Target, the SLH domain-containing protein from Cytobacillus: MKKLFLNMISIISFAPFITQVTQADVTNNLRKLKDYSWFNAYLQNEIYRNLIIHNVRVRNVIGEFNEKRFNHGSYQKKMDKKLNTVLLNEEIRTNV

Starting nanobody (VHH), numbered sequentially along the chain: EVQLVESGGGLVQTGDSLRLSCAASGSNFSLYIFAWFRQAPGKQRELVARVDADGSAGYADFAKVRFTISRDTAKQTVYLQMSSLRPEDTAVYYCAVLVGDDIYWGQGTQVTVSS

In silico complex, binder last:
Amino acid sequence: MKKLFLNMISIISFAPFITQVTQADVTNNLRKLKDYSWFNAYLQNEIYRNLIIHNVRVRNVIGEFNEKRFNHGSYQKKMDKKLNTVLLNEEIRTNV
Amino acid sequence: EVQLVESGGGLVQTGDSLRLSCAASGSNFSLYIFAWFRQAPGKQRELVARVDADGSAGYADFAKVRFTISRDTAKQTVYLQMSSLRPEDTAVYYCAVLVGDDIYWGQGTQVTVSS
Repeated sequence: MKKLFLNMISIISFAPFITQVTQADVTNNLRKLKDYSWFNAYLQNEIYRNLIIHNVRVRNVIGEFNEKRFNHGSYQKKMDKKLNTVLLNEEIRTNV
Repeated sequence: EVQLVESGGGLVQTGDSLRLSCAASGSNFSLYIFAWFRQAPGKQRELVARVDADGSAGYADFAKVRFTISRDTAKQTVYLQMSSLRPEDTAVYYCAVLVGDDIYWGQGTQVTVSS
């Protein structure tokens, strides 16, 4: 019964609260986003890169991005703004 | 809702000291984490220092020795004391407050350090 229920919501693999964001979602989005110059700018910053690799809240935001809209300029601006906000938030909250 | 107003910026010479002030309005000042960020032209905004509700402070590596963040709950004001200023400290300095998952920013104050 429990295995069948979890299989029926198969897009949620490892979340403690059964979310729609998986590590596969995060990994796929990271691979695609690194082709964009605005995202690479974050990866060049050591503090932001560390947060993108390790911080659960930052990774969840990245995983929530809709990959079908990545090539839309207005959507890229929305992603950049949301990512910038969570990076600065987590830097204040958790850093040094 | 929190509003932040920075002051104390200006033109100074290498080696000078400068104190920035951030006046905060709104309720719950004593509960919030405050920070100073800076942004030089063409660069990303970077953390300078943060101060927790209990007065604990954290600093970026470049700021550890020369800068001190503090807060005064009675005046609802956050300070950044900067000493031994260098031309590379030239930037717009922003006060920030973390309220839940939201960051609120001041308008910024310009610091220019001449050689």

All structures and effects described here are model predictions, and none has been checked by experiment.

## Round 1

Y32→S in CDR1 and I103→M in CDR3 were together predicted to boost binding, and the pair became the working design. The starting nanobody had no reliable placement on the target. Now M103 rested against the target's helical L88 and I92, a reasonable match for a flexible, nonpolar side chain, while S32 made no lasting contact. Neither mutation could be credited alone.

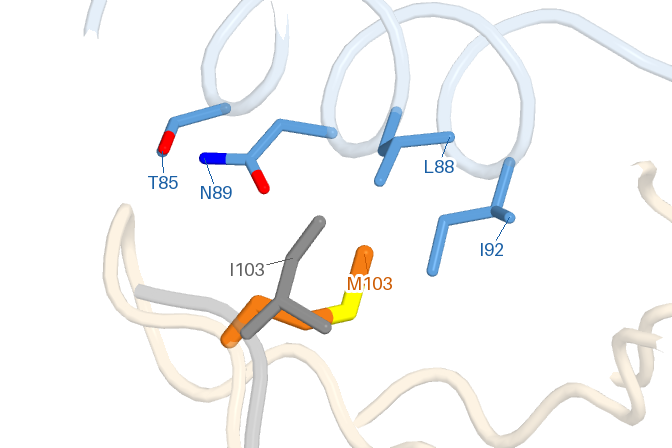
I103→M near target T85, L88, N89 and I92, with the old side chain gray, the new one orange and target residues blue. Each close-up shows one of several predicted models, with close polar atoms joined by dashes; the text goes by what most predictions agree on, which may be fewer bonds.

## Round 2

With R50→M in CDR2 and L98→F in CDR3, the nanobody scored far below the working design. R50 had hydrogen-bonded to the backbone of target I92 and N95, and L98 had lain against target N89, I92 and R93. Methionine cannot donate those bonds, and phenylalanine is bulkier than leucine. Either might explain why the model no longer settled on a pose.

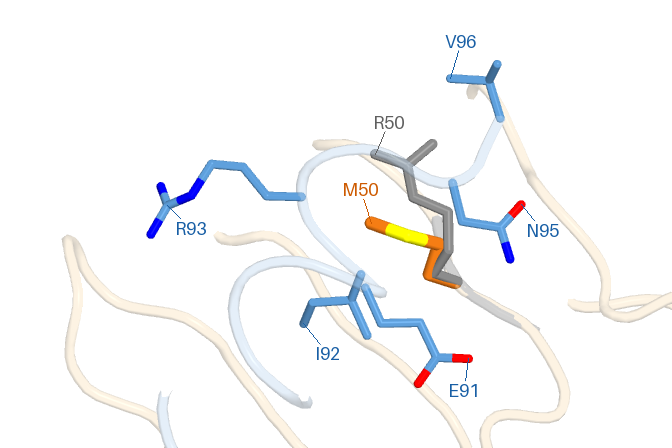
R50→M laid onto the earlier pose, beside target E91, I92, R93, N95 and V96.

## Round 3

D101→G in CDR3 was predicted to diminish binding sharply. The aspartate had formed salt bridges with target R57 and R93, plus a backbone hydrogen bond to target N89. Glycine removed the negative charge and probably loosened the loop, and the binding mode became uncertain.

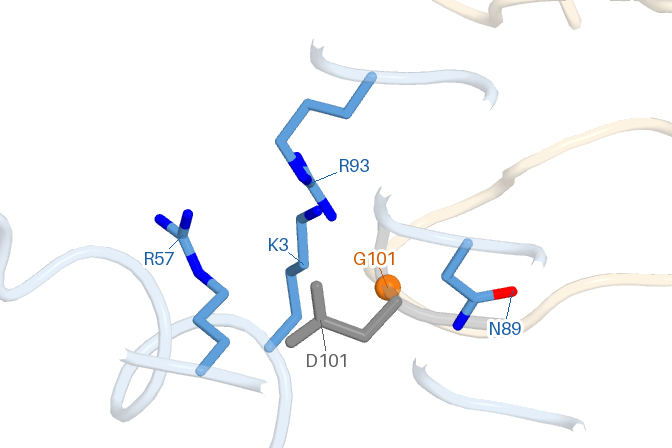
D101→G with target K3, R57, N89 and R93.

## Round 4

Y59→G in CDR2, paired with D101→Y, was computed to be highly unfavorable. Y59 had only grazed target N95, whereas D101 had paired with the target's arginines. No dependable pose remained. The missing charge was the likelier cause, given round 3, though Y59→G was not tested separately.

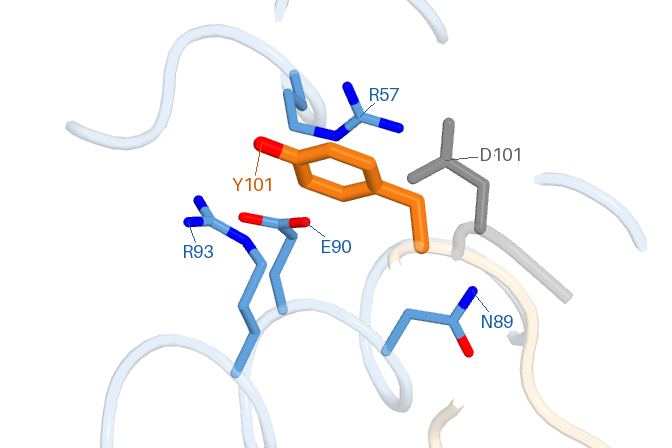
D101→Y with target R57, N89, E90 and R93.

## Round 5

The L98→I variant was predicted to bind much more weakly. Isoleucine is as large and as nonpolar as leucine but branches closer to the backbone. The model could not place this variant reliably, suggesting that the fit against target N89, I92 and R93 depended on leucine's shape.

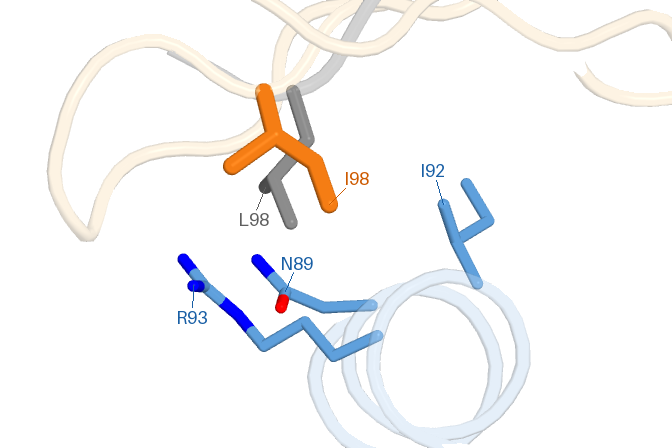
L98→I with target N89, I92 and R93.

## Round 6

M103→A scored above the working design and replaced it. Alanine gave up methionine's packing against target L88 and I92 and only brushed N89 and I92. In the nanobody framework, F37 gained contact with target E91 while L47 lost it. The contacts did not clearly explain the gain, though a smaller side chain may have let the helix seat differently.

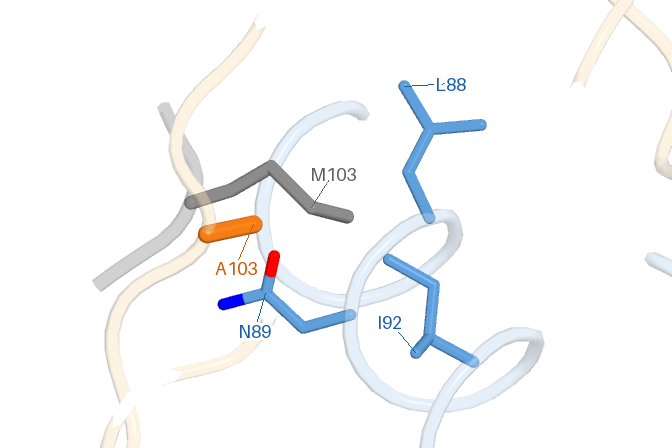
M103→A with target L88, N89 and I92.

## Round 7

A large drop in binding was predicted for D101→L. Leucine resembles aspartate in outline but is uncharged, so it could not keep the salt bridge to target R93. The complex lost its defined arrangement, again pointing to a need for charge here.

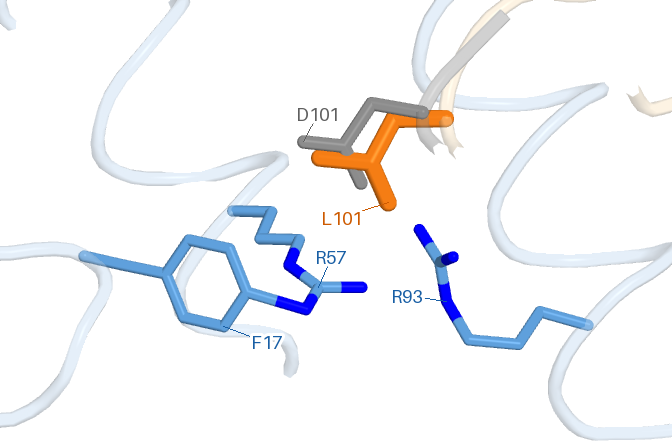
D101→L with target F17, R57 and R93.

## Round 8

The CDR2 mutations R50→K and G58→A were predicted to make the nanobody bind more tightly, and both were carried forward. R50 had hydrogen-bonded to the backbone of target I92 and leaned on N95. K50 bonded to the backbone of E91, I92 and T94 and also lay against I92. Its compact, positive tip plausibly suited the carbonyl oxygens exposed where the target helix ends.

A58 lost glycine's faint contact with target N95, and the nanobody's L47 regained contact with target E91. Lysine offered the clearer explanation, but its share was not isolated.

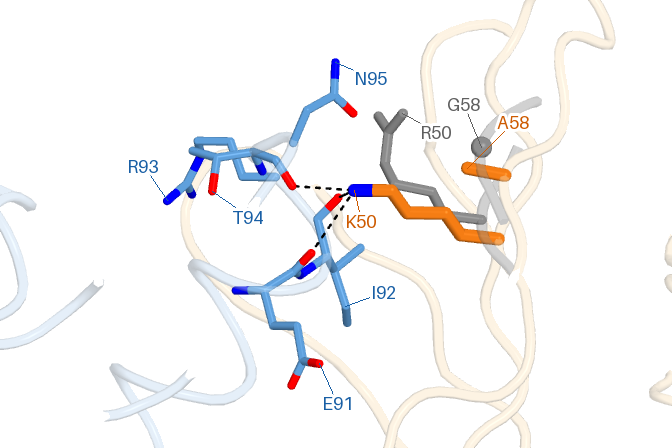
R50→K and G58→A with target E91, I92, R93, T94 and N95.

## Round 9

L98→Y scored far below the working design. Leucine had nestled against target I92 and R93, and with tyrosine no convincing pose emerged. A large, rigid ring probably did not fit a spot where even isoleucine had been unfavorable.

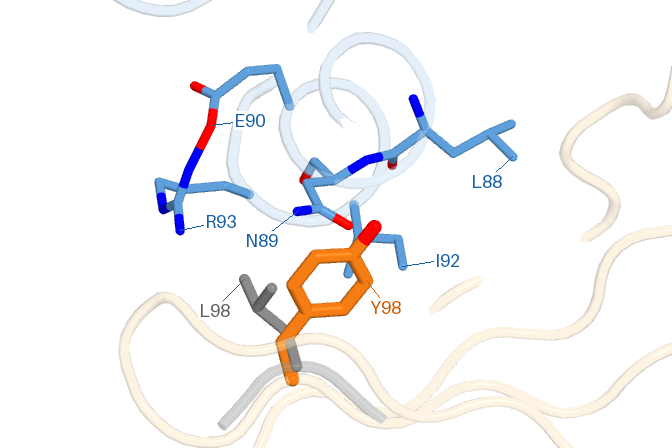
L98→Y laid onto the earlier pose, beside target L88, N89, E90, I92 and R93.

## Round 10

Combining K50→Y with A103→S was predicted to diminish binding greatly, and left the nanobody's placement unresolved. Tyrosine was unlikely to reproduce lysine's bonds to the backbone of target E91, I92 and T94. By now A103 was hydrogen-bonding to target N89 through its backbone, which serine could in principle also do. Suspicion therefore fell mainly on position 50.

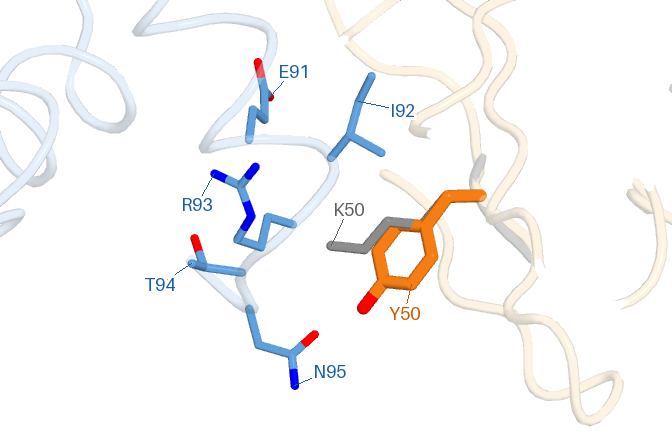
K50→Y laid onto the earlier pose, beside target E91, I92, R93, T94 and N95.

## Round 11

K50→R with D101→L was computed to be strongly unfavorable. A pose survived, but R50 lay against target V96 without lysine's bonds to the helix end. L101 merely skimmed target R57 and R93, where aspartate had made salt bridges. Backbone hydrogen bonds also disappeared, from position 101 to target N89 and R93 and from the nanobody's G100 to R93. Since arginine had served in earlier working designs, D101→L probably did most of the harm.

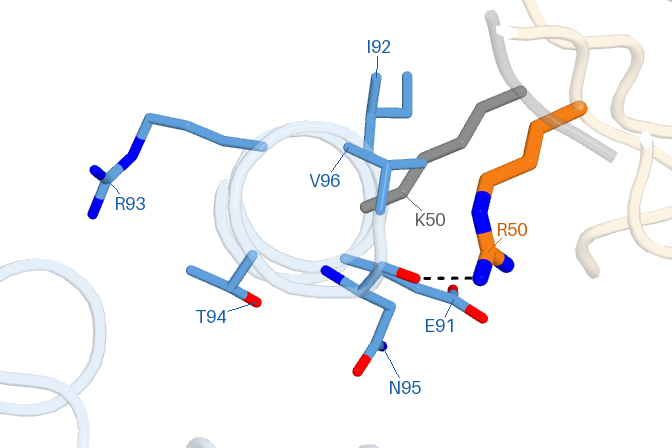
K50→R with target E91, I92, R93, T94, N95 and V96.

## Round 12

The variant carrying I33→P in CDR1 and G100→Y in CDR3 was predicted to bind more weakly. P33 still met target I92, and Y100 kept the backbone hydrogen bond to target R93. The losses lay in the framework, where Q44 no longer bonded to target N45 and L47 left target E91. Both mutations restrict the backbone, which may have shifted the nanobody's seating.

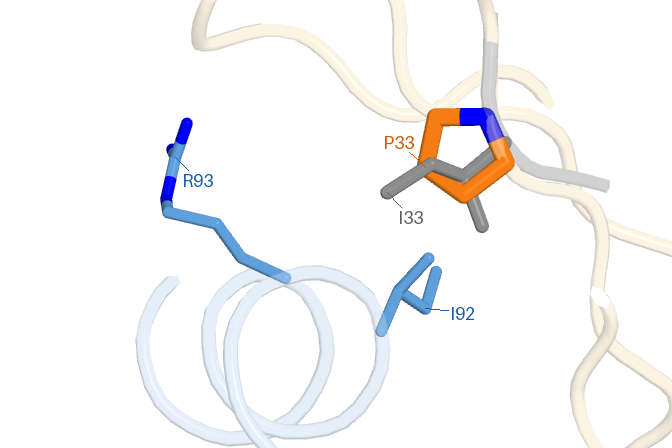
I33→P with target I92 and R93.

## Round 13

A103→F was predicted to weaken binding severely. Alanine's backbone had bonded to target N89, close against the helix, and phenylalanine left no trustworthy pose. With alanine also ahead of methionine, this position seemed to favor little bulk.

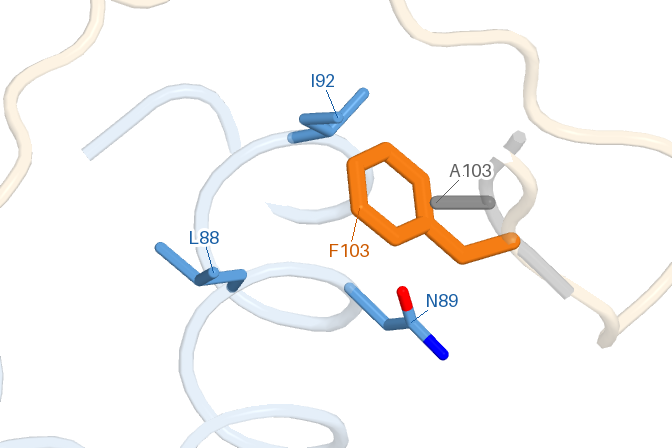
A103→F with target L88, N89 and I92.

## Round 14

Together, I33→V and L98→F scored far below the working design. Both original residues had pressed against target I92, with L98 also reaching R93. Valine shortened one side chain and phenylalanine enlarged the other, and the docking became uncertain. The earlier results at position 98 made phenylalanine the stronger suspect.

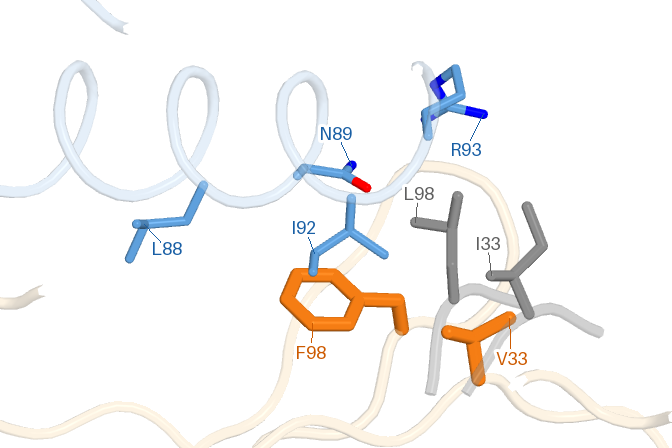
L98→F and I33→V with target L88, N89, I92 and R93.

## Round 15

Much weaker binding was predicted for I33→A with L98→R, and the model found no clear fit. Alanine removed most of a side chain that had covered target I92. Arginine would have brought a positive charge to that nonpolar contact, next to the target's own R93. Either change could have been responsible.

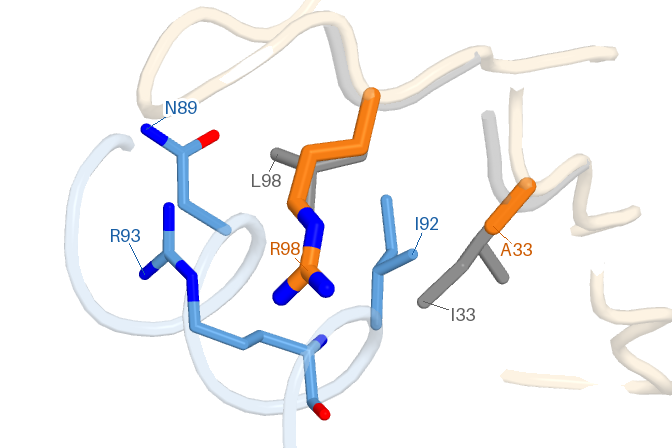
L98→R and I33→A laid onto the earlier pose, beside target N89, I92 and R93.

## Round 16

The CDR3 pair A96→L and D102→L was computed to be very unfavorable. A96 had made only slight contact with target I92, and D102 with target N89, so lost contacts hardly explained why the pose dissolved. Leucine may have crowded the helix or altered the loop's shape.

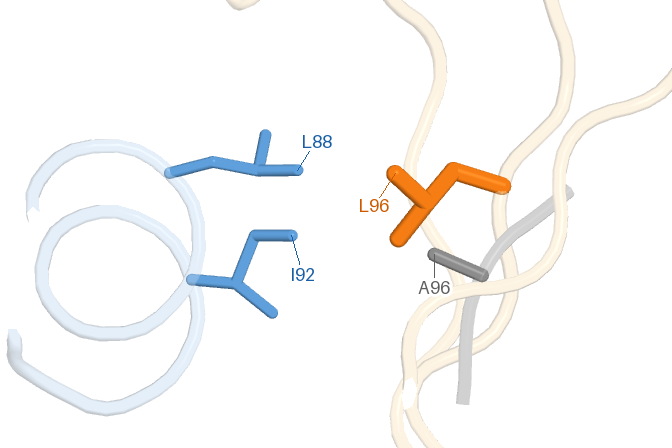
A96→L with target L88 and I92.

## Round 17

A35→P in CDR1 and L98→S were predicted to diminish binding steeply, with no settled pose. A35 and L98 had both rested on target I92. Proline could have distorted the strand carrying position 35, while small, polar serine would have left target I92 and R93 less covered. Their effects were not separated.

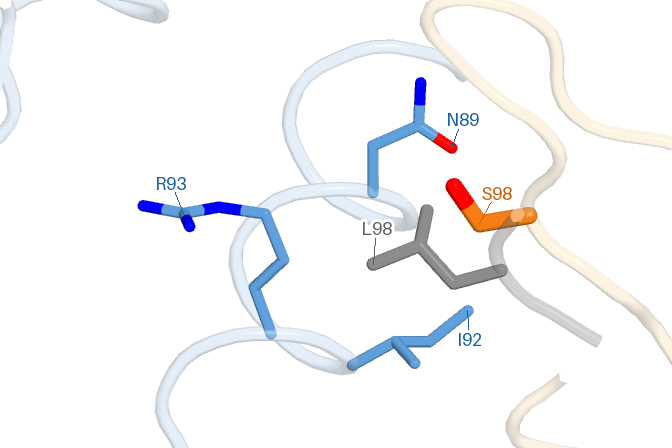
L98→S with target N89, I92 and R93.

## Final design

The working design from round 8 was the best overall, carrying Y32→S, R50→K, G58→A and I103→A relative to the start. It scored far above the starting nanobody, with moderate confidence in the predicted interface.

Final sequence: EVQLVESGGGLVQTGDSLRLSCAASGSNFSLSIFAWFRQAPGKQRELVAKVDADGSAAYADFAKVRFTISRDTAKQTVYLQMSSLRPEDTAVYYCAVLVGDDAYWGQGTQVTVSS

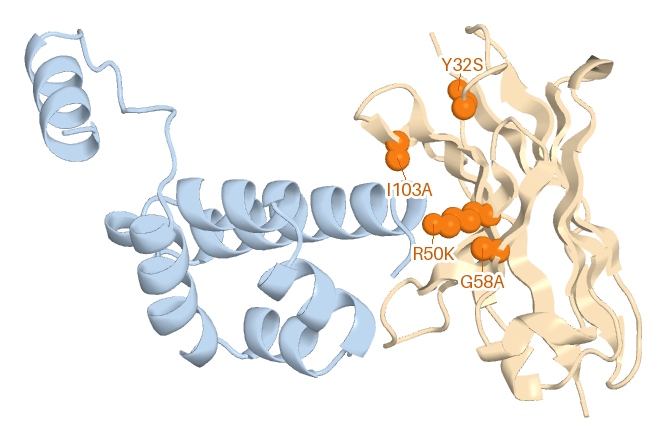
The final complex, with the target pale blue, the nanobody pale orange and side chains that differ from the start as orange spheres.

## What the predictions favor

The predictions favor a nonpolar cradle for target I92, formed by the nanobody's I33, A35, F37 and L98. The framework extends the interface, with F37 and W105 against target L88 and L47 against E91. Nanobody Q44 hydrogen-bonds to target A41 and N45, and the backbone of nanobody R45 to target Y48, though these framework positions were never varied.

Around that core, the predictions favor aspartate at nanobody position 101, facing target R57 and R93, and a positive hydrogen-bond donor at 50, with lysine in the best design meeting the target backbone at E91, I92 and T94. They also favor leucine specifically at 98 and a small residue, alanine, at 103, where the CDR3 backbone bonds to target N89.

The clearest things to avoid are removing the charge at 101, reshaping the side chain at 98 and placing a bulky ring at 103. Uncharged residues at 50, prolines at 33 or 35 and extra bulk at 96 also scored poorly, but only alongside other mutations.